Biochemist: What are we starting from, and how does it sit?

The target, the bacterial transcriptional activator HxlR: MPTKMPKITPKITKEKREKFENLQCSMEATLAVIGGKYKINILYALCIRTMRYNEIAKFIPKATPKMLSTQLKELESDELITRTLYPVVPPKTEYSLTTLGKSLCPIIEALSHWGDAYFSYLGIENRCEREKNAGDK

The starting nanobody, numbered sequentially along its chain: QVQLVESGGGLVQAGGTLKLSCAASGSDLDIASMAWYRQAPGKQRELVASIMVSGSTYYADSVKGRFTISKDNAENTLYLRMNSLKPEDTAVYYCKAVELDAFWKIAYWGQGTQVTVSS

Structural biologist: Its CDR1 meets target I48 and R49, CDR2 lies against the helix bearing target E109 and H113, and CDR3 reaches from target F59 to the loop spanning C128 to K132. Every structure and outcome here is computed rather than measured, with effects judged by a predicted interface score.

Biochemist: What does A32M/M52T do?

Structural biologist: Binder A32 in CDR1 grazes target Y44 and I48, while M52 in CDR2 rests on target E109. Predicted binding is greatly reduced. No reliable pose emerges, though threonine may be too short to replace methionine's packing.

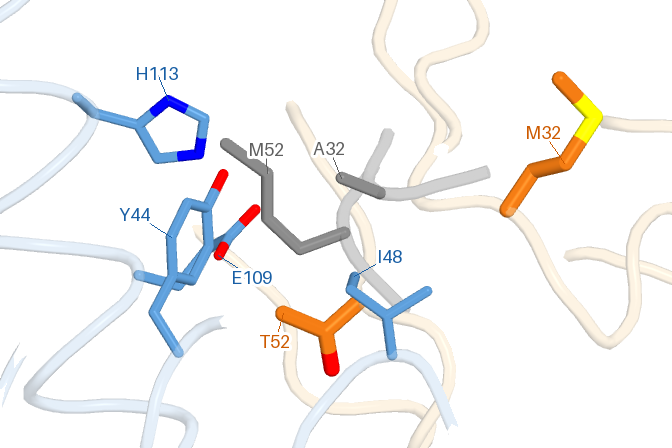
A32M/M52T near target Y44, I48, E109 and H113, with old side chains gray, new ones orange and target residues blue. The close-ups each come from a single predicted structure, whose polar contacts are dashed; the discussion ignores those that don't recur across predictions.

Biochemist: And Y58N/K96I/W104D?

Structural biologist: Binder Y58 hydrogen-bonds to target A110's backbone and packs against H113. In CDR3, K96 pairs with target E129, and W104 covers target R127, C128 and R130. The variant is inferior by the score. Its placement is uncertain, but losing two aromatic rings and a salt bridge plausibly hurts.

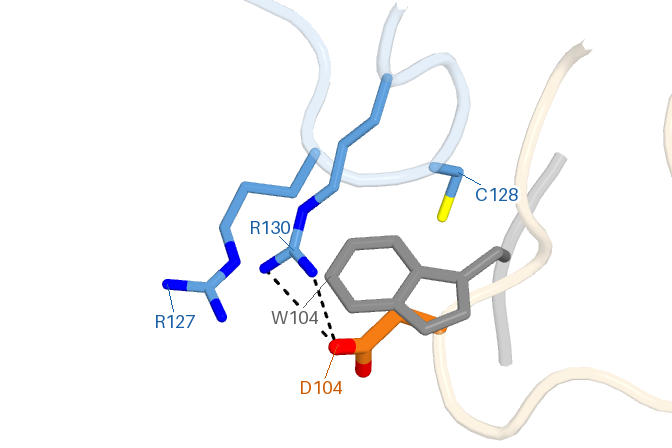
W104D beside target R127, C128 and R130.

Biochemist: How about D30E/I106V/Y108W?

Structural biologist: Binder D30 touches target I48 and salt-bridges to R49. In CDR3, I106 brushes target R130 and Y108 leans on target K132. This is a poorer predicted binder. The mutations look conservative, and without a dependable pose the drop is unexplained.

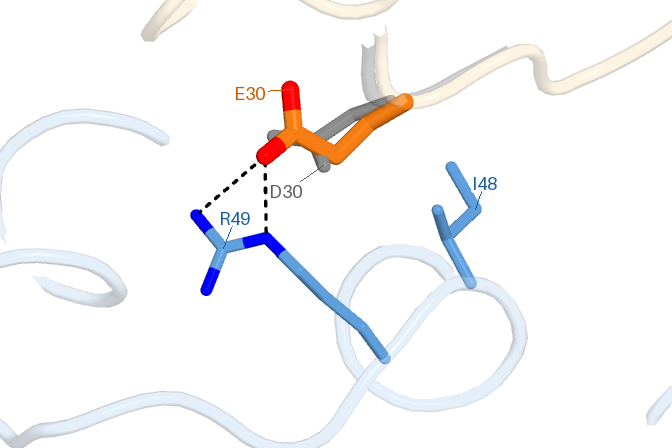
D30E beside target I48 and R49.

Biochemist: What about D30S/L100W/I106V?

Structural biologist: Besides those D30 and I106 contacts, this alters binder L100, which nestles among target Y44, I48 and F59. Predicted binding is sharply reduced. The pose is unresolved; serine gives up the salt bridge, and tryptophan may overfill the hydrophobic patch.

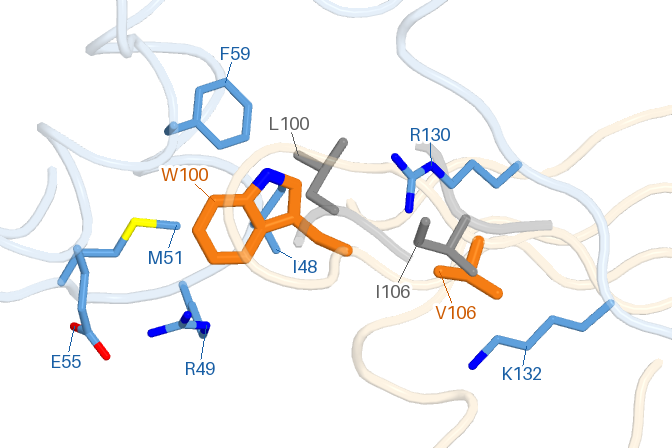
L100W and I106V with target I48, R49, M51, E55, F59, R130 and K132.

Biochemist: And A32D/S56I?

Structural biologist: Binder A32 sits near target Y44 and I48, and S56 in CDR2 skims target P106 and E109. By the score, the pair is inferior. No trustworthy pose results, but a carboxylate beside hydrophobic side chains could be costly.

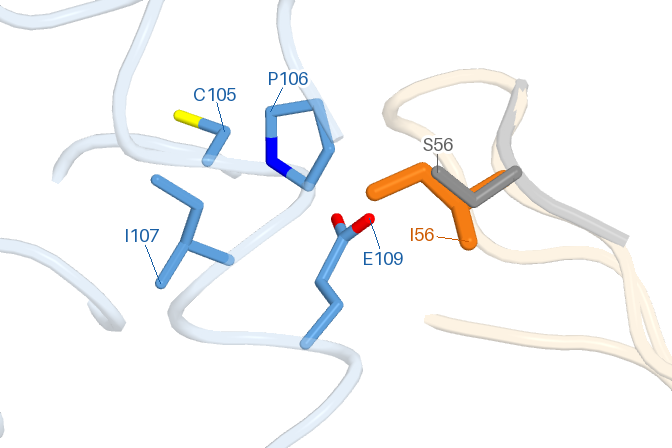
S56I laid onto the earlier pose, near target C105, P106, I107 and E109.

Biochemist: What happens with A102Y/K105W?

Structural biologist: Binder A102 hardly reaches target K58 and F59. Binder K105 hydrogen-bonds to target S112, salt-bridges to D116, packs against C128 and E129, and makes backbone bonds with C128 and R130. The result is a far poorer predicted binder. It has no convincing pose, and tryptophan probably suits those acidic neighbors badly.

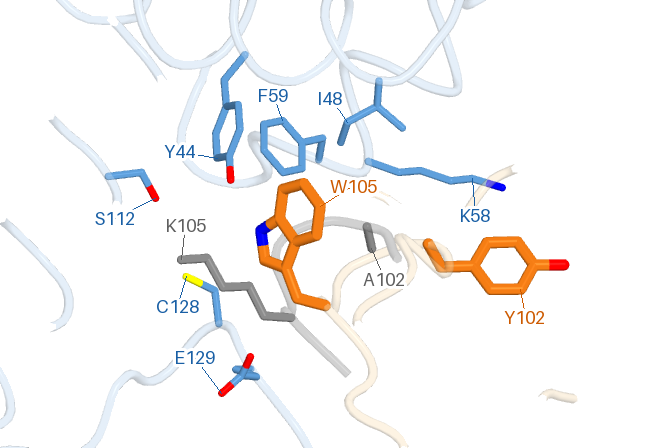
A102Y/K105W with target Y44, I48, K58, F59, S112, C128 and E129.

Biochemist: And F103L/A107S?

Structural biologist: Binder F103 rests on target P61. Binder A107 touches target E129 and E131 and pairs its backbone with R130 and K132. Predicted binding is essentially unchanged, so the parent sequence stays. Leucine still meets P61 and serine keeps the backbone bonds, which may explain the tolerance.

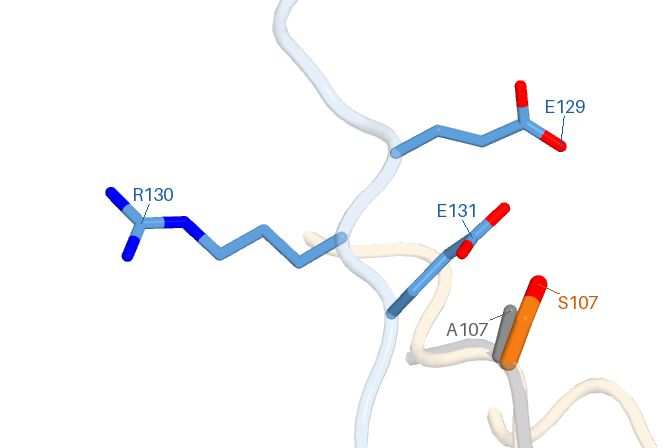
A107S beside target E129, R130 and E131.

Biochemist: What of Y58D/D101E?

Structural biologist: Binder Y58 contacts target A110 and H113, while D101 only grazes target F59. Predicted binding is reduced. The pose is uncertain, but aspartate would replace a ring with a negative charge near target E109, a likely mismatch.

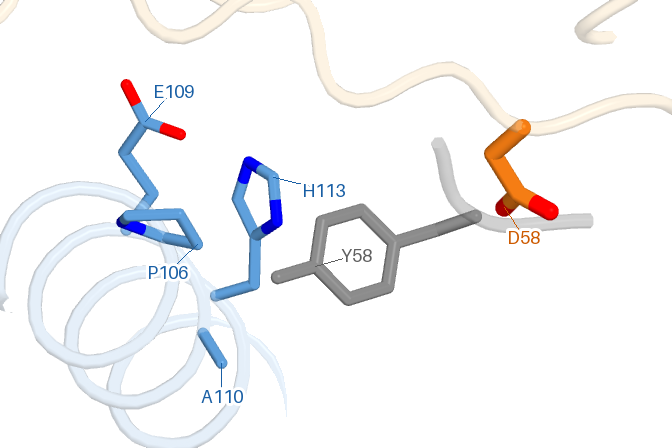
Y58D near target P106, E109, A110 and H113.

Biochemist: How does M52F/I106V fare?

Structural biologist: Binder M52 packs against target E109, and I106 lightly touches target R130. This variant is superior by the score and becomes the parent sequence. F52 spans target E109 and H113, V106 meets target K132, and binder S56 gains a hydrogen bond to E109. Broader coverage of the helix may help, though neither mutation is tested alone.

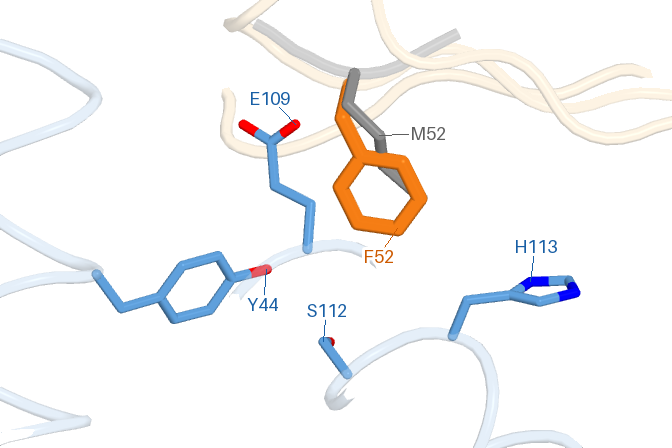
M52F with target Y44, E109, S112 and H113.

Biochemist: And V53S/A102D?

Structural biologist: Binder V53 in CDR2 lies against target C47, and A102 is at the fringe of target K58 and F59. Against the new parent sequence, predicted binding is reduced. No firm pose appears; losing valine's hydrophobic contact is one possible cause.

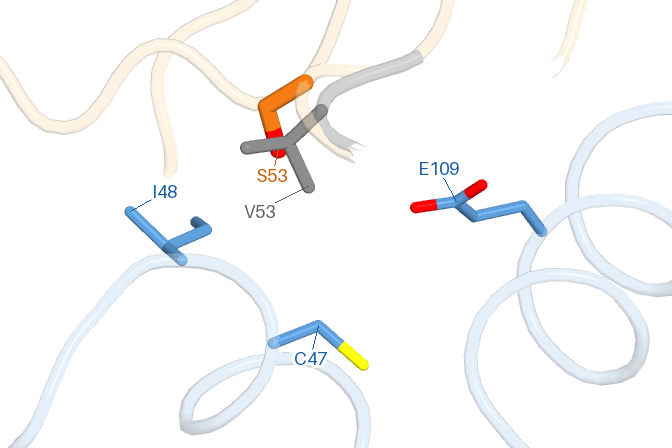
V53S laid onto the earlier pose, near target C47, I48 and E109.

Biochemist: What about V53E/K105R?

Structural biologist: Binder V53 has that C47 contact, and K105 links target S112, D116 and the loop. The variant is a poorer predicted binder. E53 gains a salt bridge to target R49, but R105 trades target S112 and D116 for Y44, and binder F52 loses its packing on target E109 and H113. Those losses may outweigh the gains.

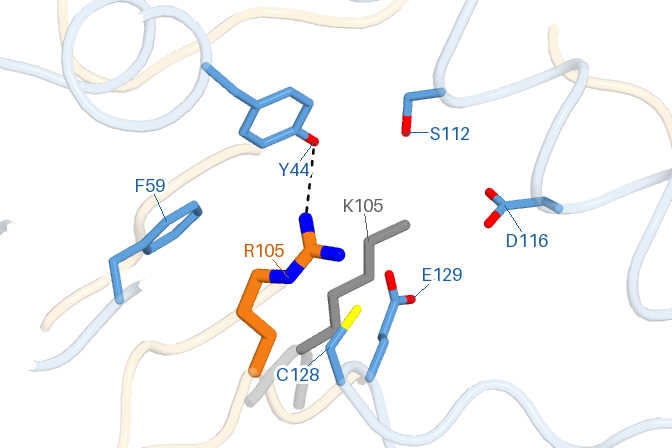
K105R with target Y44, F59, S112, D116, C128 and E129.

Biochemist: And S54Y/W104Q?

Structural biologist: Binder S54 hydrogen-bonds to target E109 through side chain and backbone, while W104 covers target C128 and R130. The score marks this as inferior. Y54 reaches target C47, K102 and C105 but keeps only the backbone bond, and Q104 touches only R130. The added packing apparently cannot compensate.

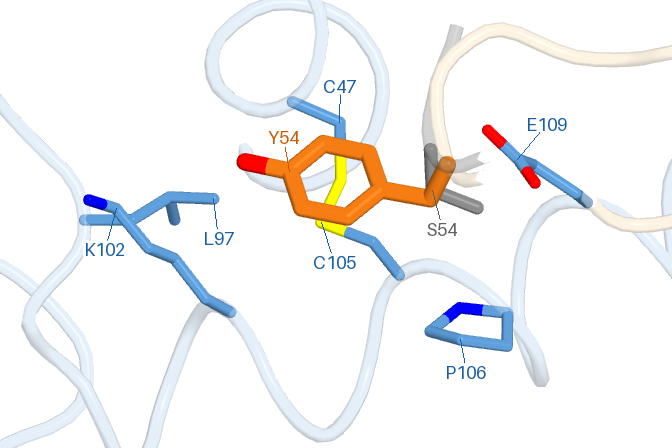
S54Y among target C47, L97, K102, C105, P106 and E109.

Biochemist: What does A32V/K96Y do?

Structural biologist: Binder A32 now packs against target Y44, and K96 pairs with target E129. Predicted binding is reduced, with no reliable pose. Both rounds that remove K96 lose ground, suggesting its charge matters, though other mutations accompany each.

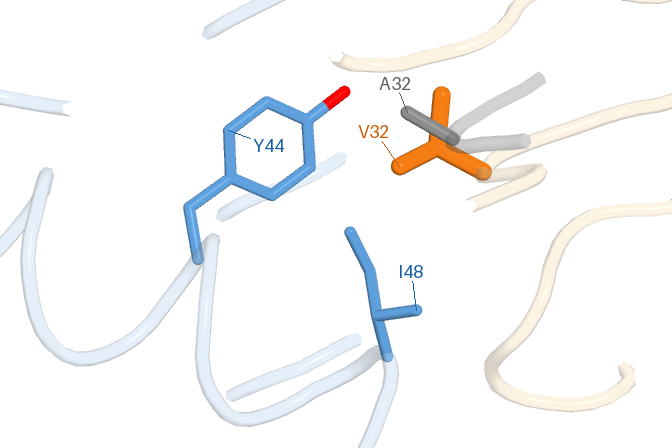
A32V beside target Y44 and I48.

Biochemist: And Y58F/A102D/F103A?

Structural biologist: Binder Y58 packs against target A110 and H113 and bonds to A110's backbone. Binder A102 grazes target K58 and F59, and F103 skims target K58, P61 and R130. We get a better predicted binder and a new parent sequence. F58 keeps the packing, so the ring seems more useful than the hydroxyl. A103 gains a backbone bond with target K58 and packs against P61, while D102 stays peripheral.

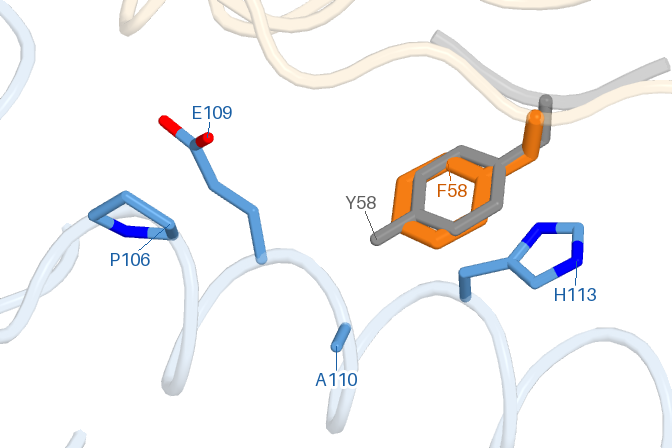
Y58F with target P106, E109, A110 and H113.

Biochemist: How about S33K/W104R?

Structural biologist: Binder S33 in CDR1 has no stable contact, and W104 covers target R127, C128 and R130. Predicted binding is improved, and both mutations carry forward. The pose shifts: K33 salt-bridges to target D116 and E129 and hydrogen-bonds to S112, while binder framework L47 meets target H113 and D116. R104 lies against target K58 despite their like charges. Satisfying the acidic patch is a plausible reason, though the two mutations cannot be separated.

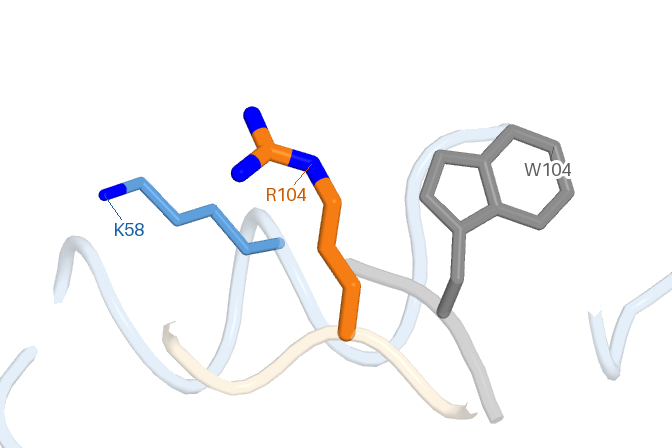
W104R beside target K58, with the old binder laid onto the new pose.

Biochemist: And A107V/Y108W?

Structural biologist: Binder A107 pairs its backbone with target R130 and touches E131, while Y108 rests on target K132. This is far inferior by the score. No dependable pose remains; extra bulk might disturb the pairing with the loop.

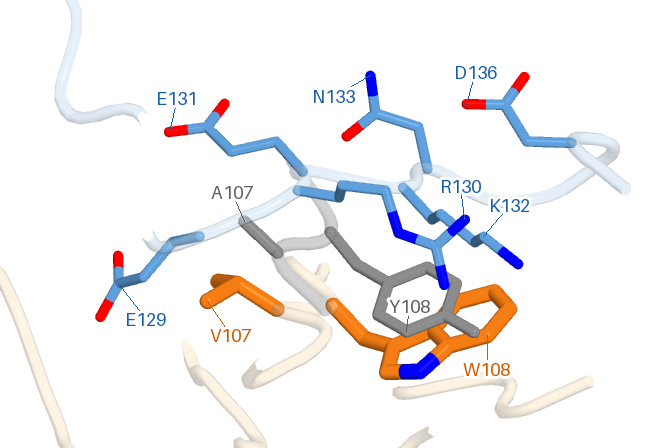
A107V/Y108W along target E129, R130, E131, K132, N133 and D136.

Biochemist: What about E99Y/K105R?

Structural biologist: Binder E99 in CDR3 makes no lasting contact. Binder K105 now packs against target F59 and E129 and bonds to the backbones of F59 and R130. The variant is a better predicted binder and becomes the parent sequence. R105 keeps those contacts and adds target C128, while Y99 makes no steady contact. K105R loses alongside V53E, so its effect may depend on the pose or the accompanying mutation.

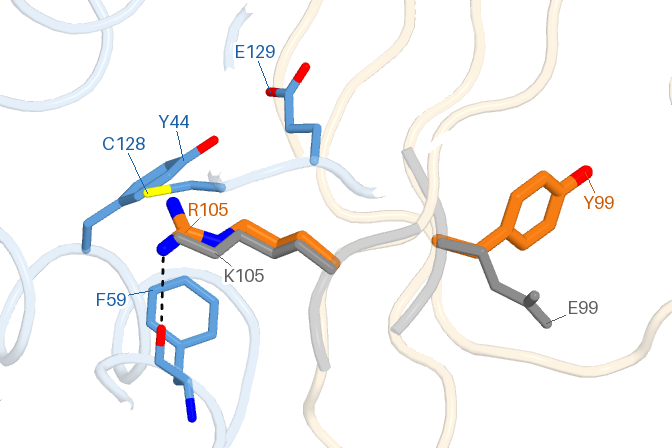
E99Y/K105R with target Y44, F59, C128 and E129.

Biochemist: And L29S/A32I?

Structural biologist: Binder L29 in CDR1 has no persistent contact, and A32 touches target I48. Predicted binding is about the same, so the parent sequence stands. I32 adds target Y44 and S29 stays unengaged. Position 32 can evidently take some bulk, so size alone is unlikely to explain the earlier losses there.

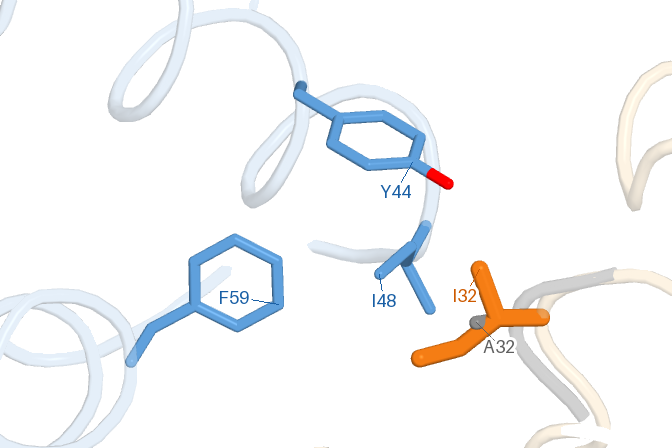
A32I beside target Y44, I48 and F59.

Biochemist: Which design is best overall?

Structural biologist: The one carrying S33K/M52F/Y58F/E99Y/A102D/F103A/W104R/K105R/I106V. It is a far better predicted binder than the start, with a confidently modelled interface.

Its sequence: QVQLVESGGGLVQAGGTLKLSCAASGSDLDIAKMAWYRQAPGKQRELVASIFVSGSTFYADSVKGRFTISKDNAENTLYLRMNSLKPEDTAVYYCKAVYLDDARRVAYWGQGTQVTVSS

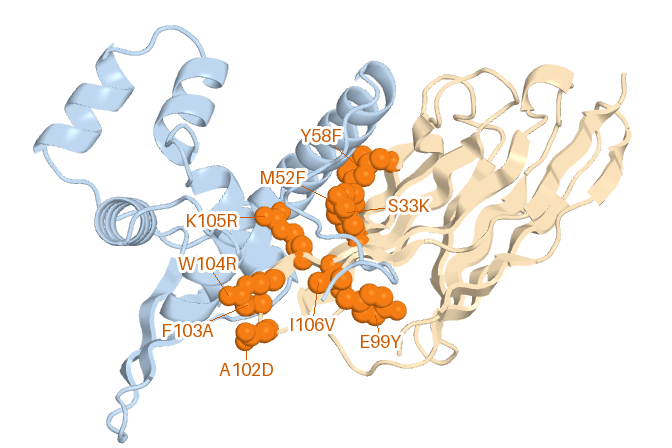
The final complex, with the target pale blue, the binder pale orange and side chains that differ from the start as orange spheres.

Biochemist: So what does this target want?

Structural biologist: The predictions favor aromatic rings at binder 52 and 58 against the helix bearing target E109 and H113, with serines at binder 54 and 56 bonding to E109. They favor lysines at binder 33 and 96 facing the acidic patch of target D116 and E129, and aspartates at binder 30 and 102 opposite target R49 and K58. Binder V53 and L100 supply modest hydrophobic side chains around target I48 and F59, while a long basic residue at binder 105 and a small one at 107 hold backbone bonds to target R130.

They disfavor variants that remove binder K96, put short polar residues at 52 or 58, make 53 polar, or place tryptophan at 100, 105 or 108. Since the mutations always come in groups, each preference remains an inference.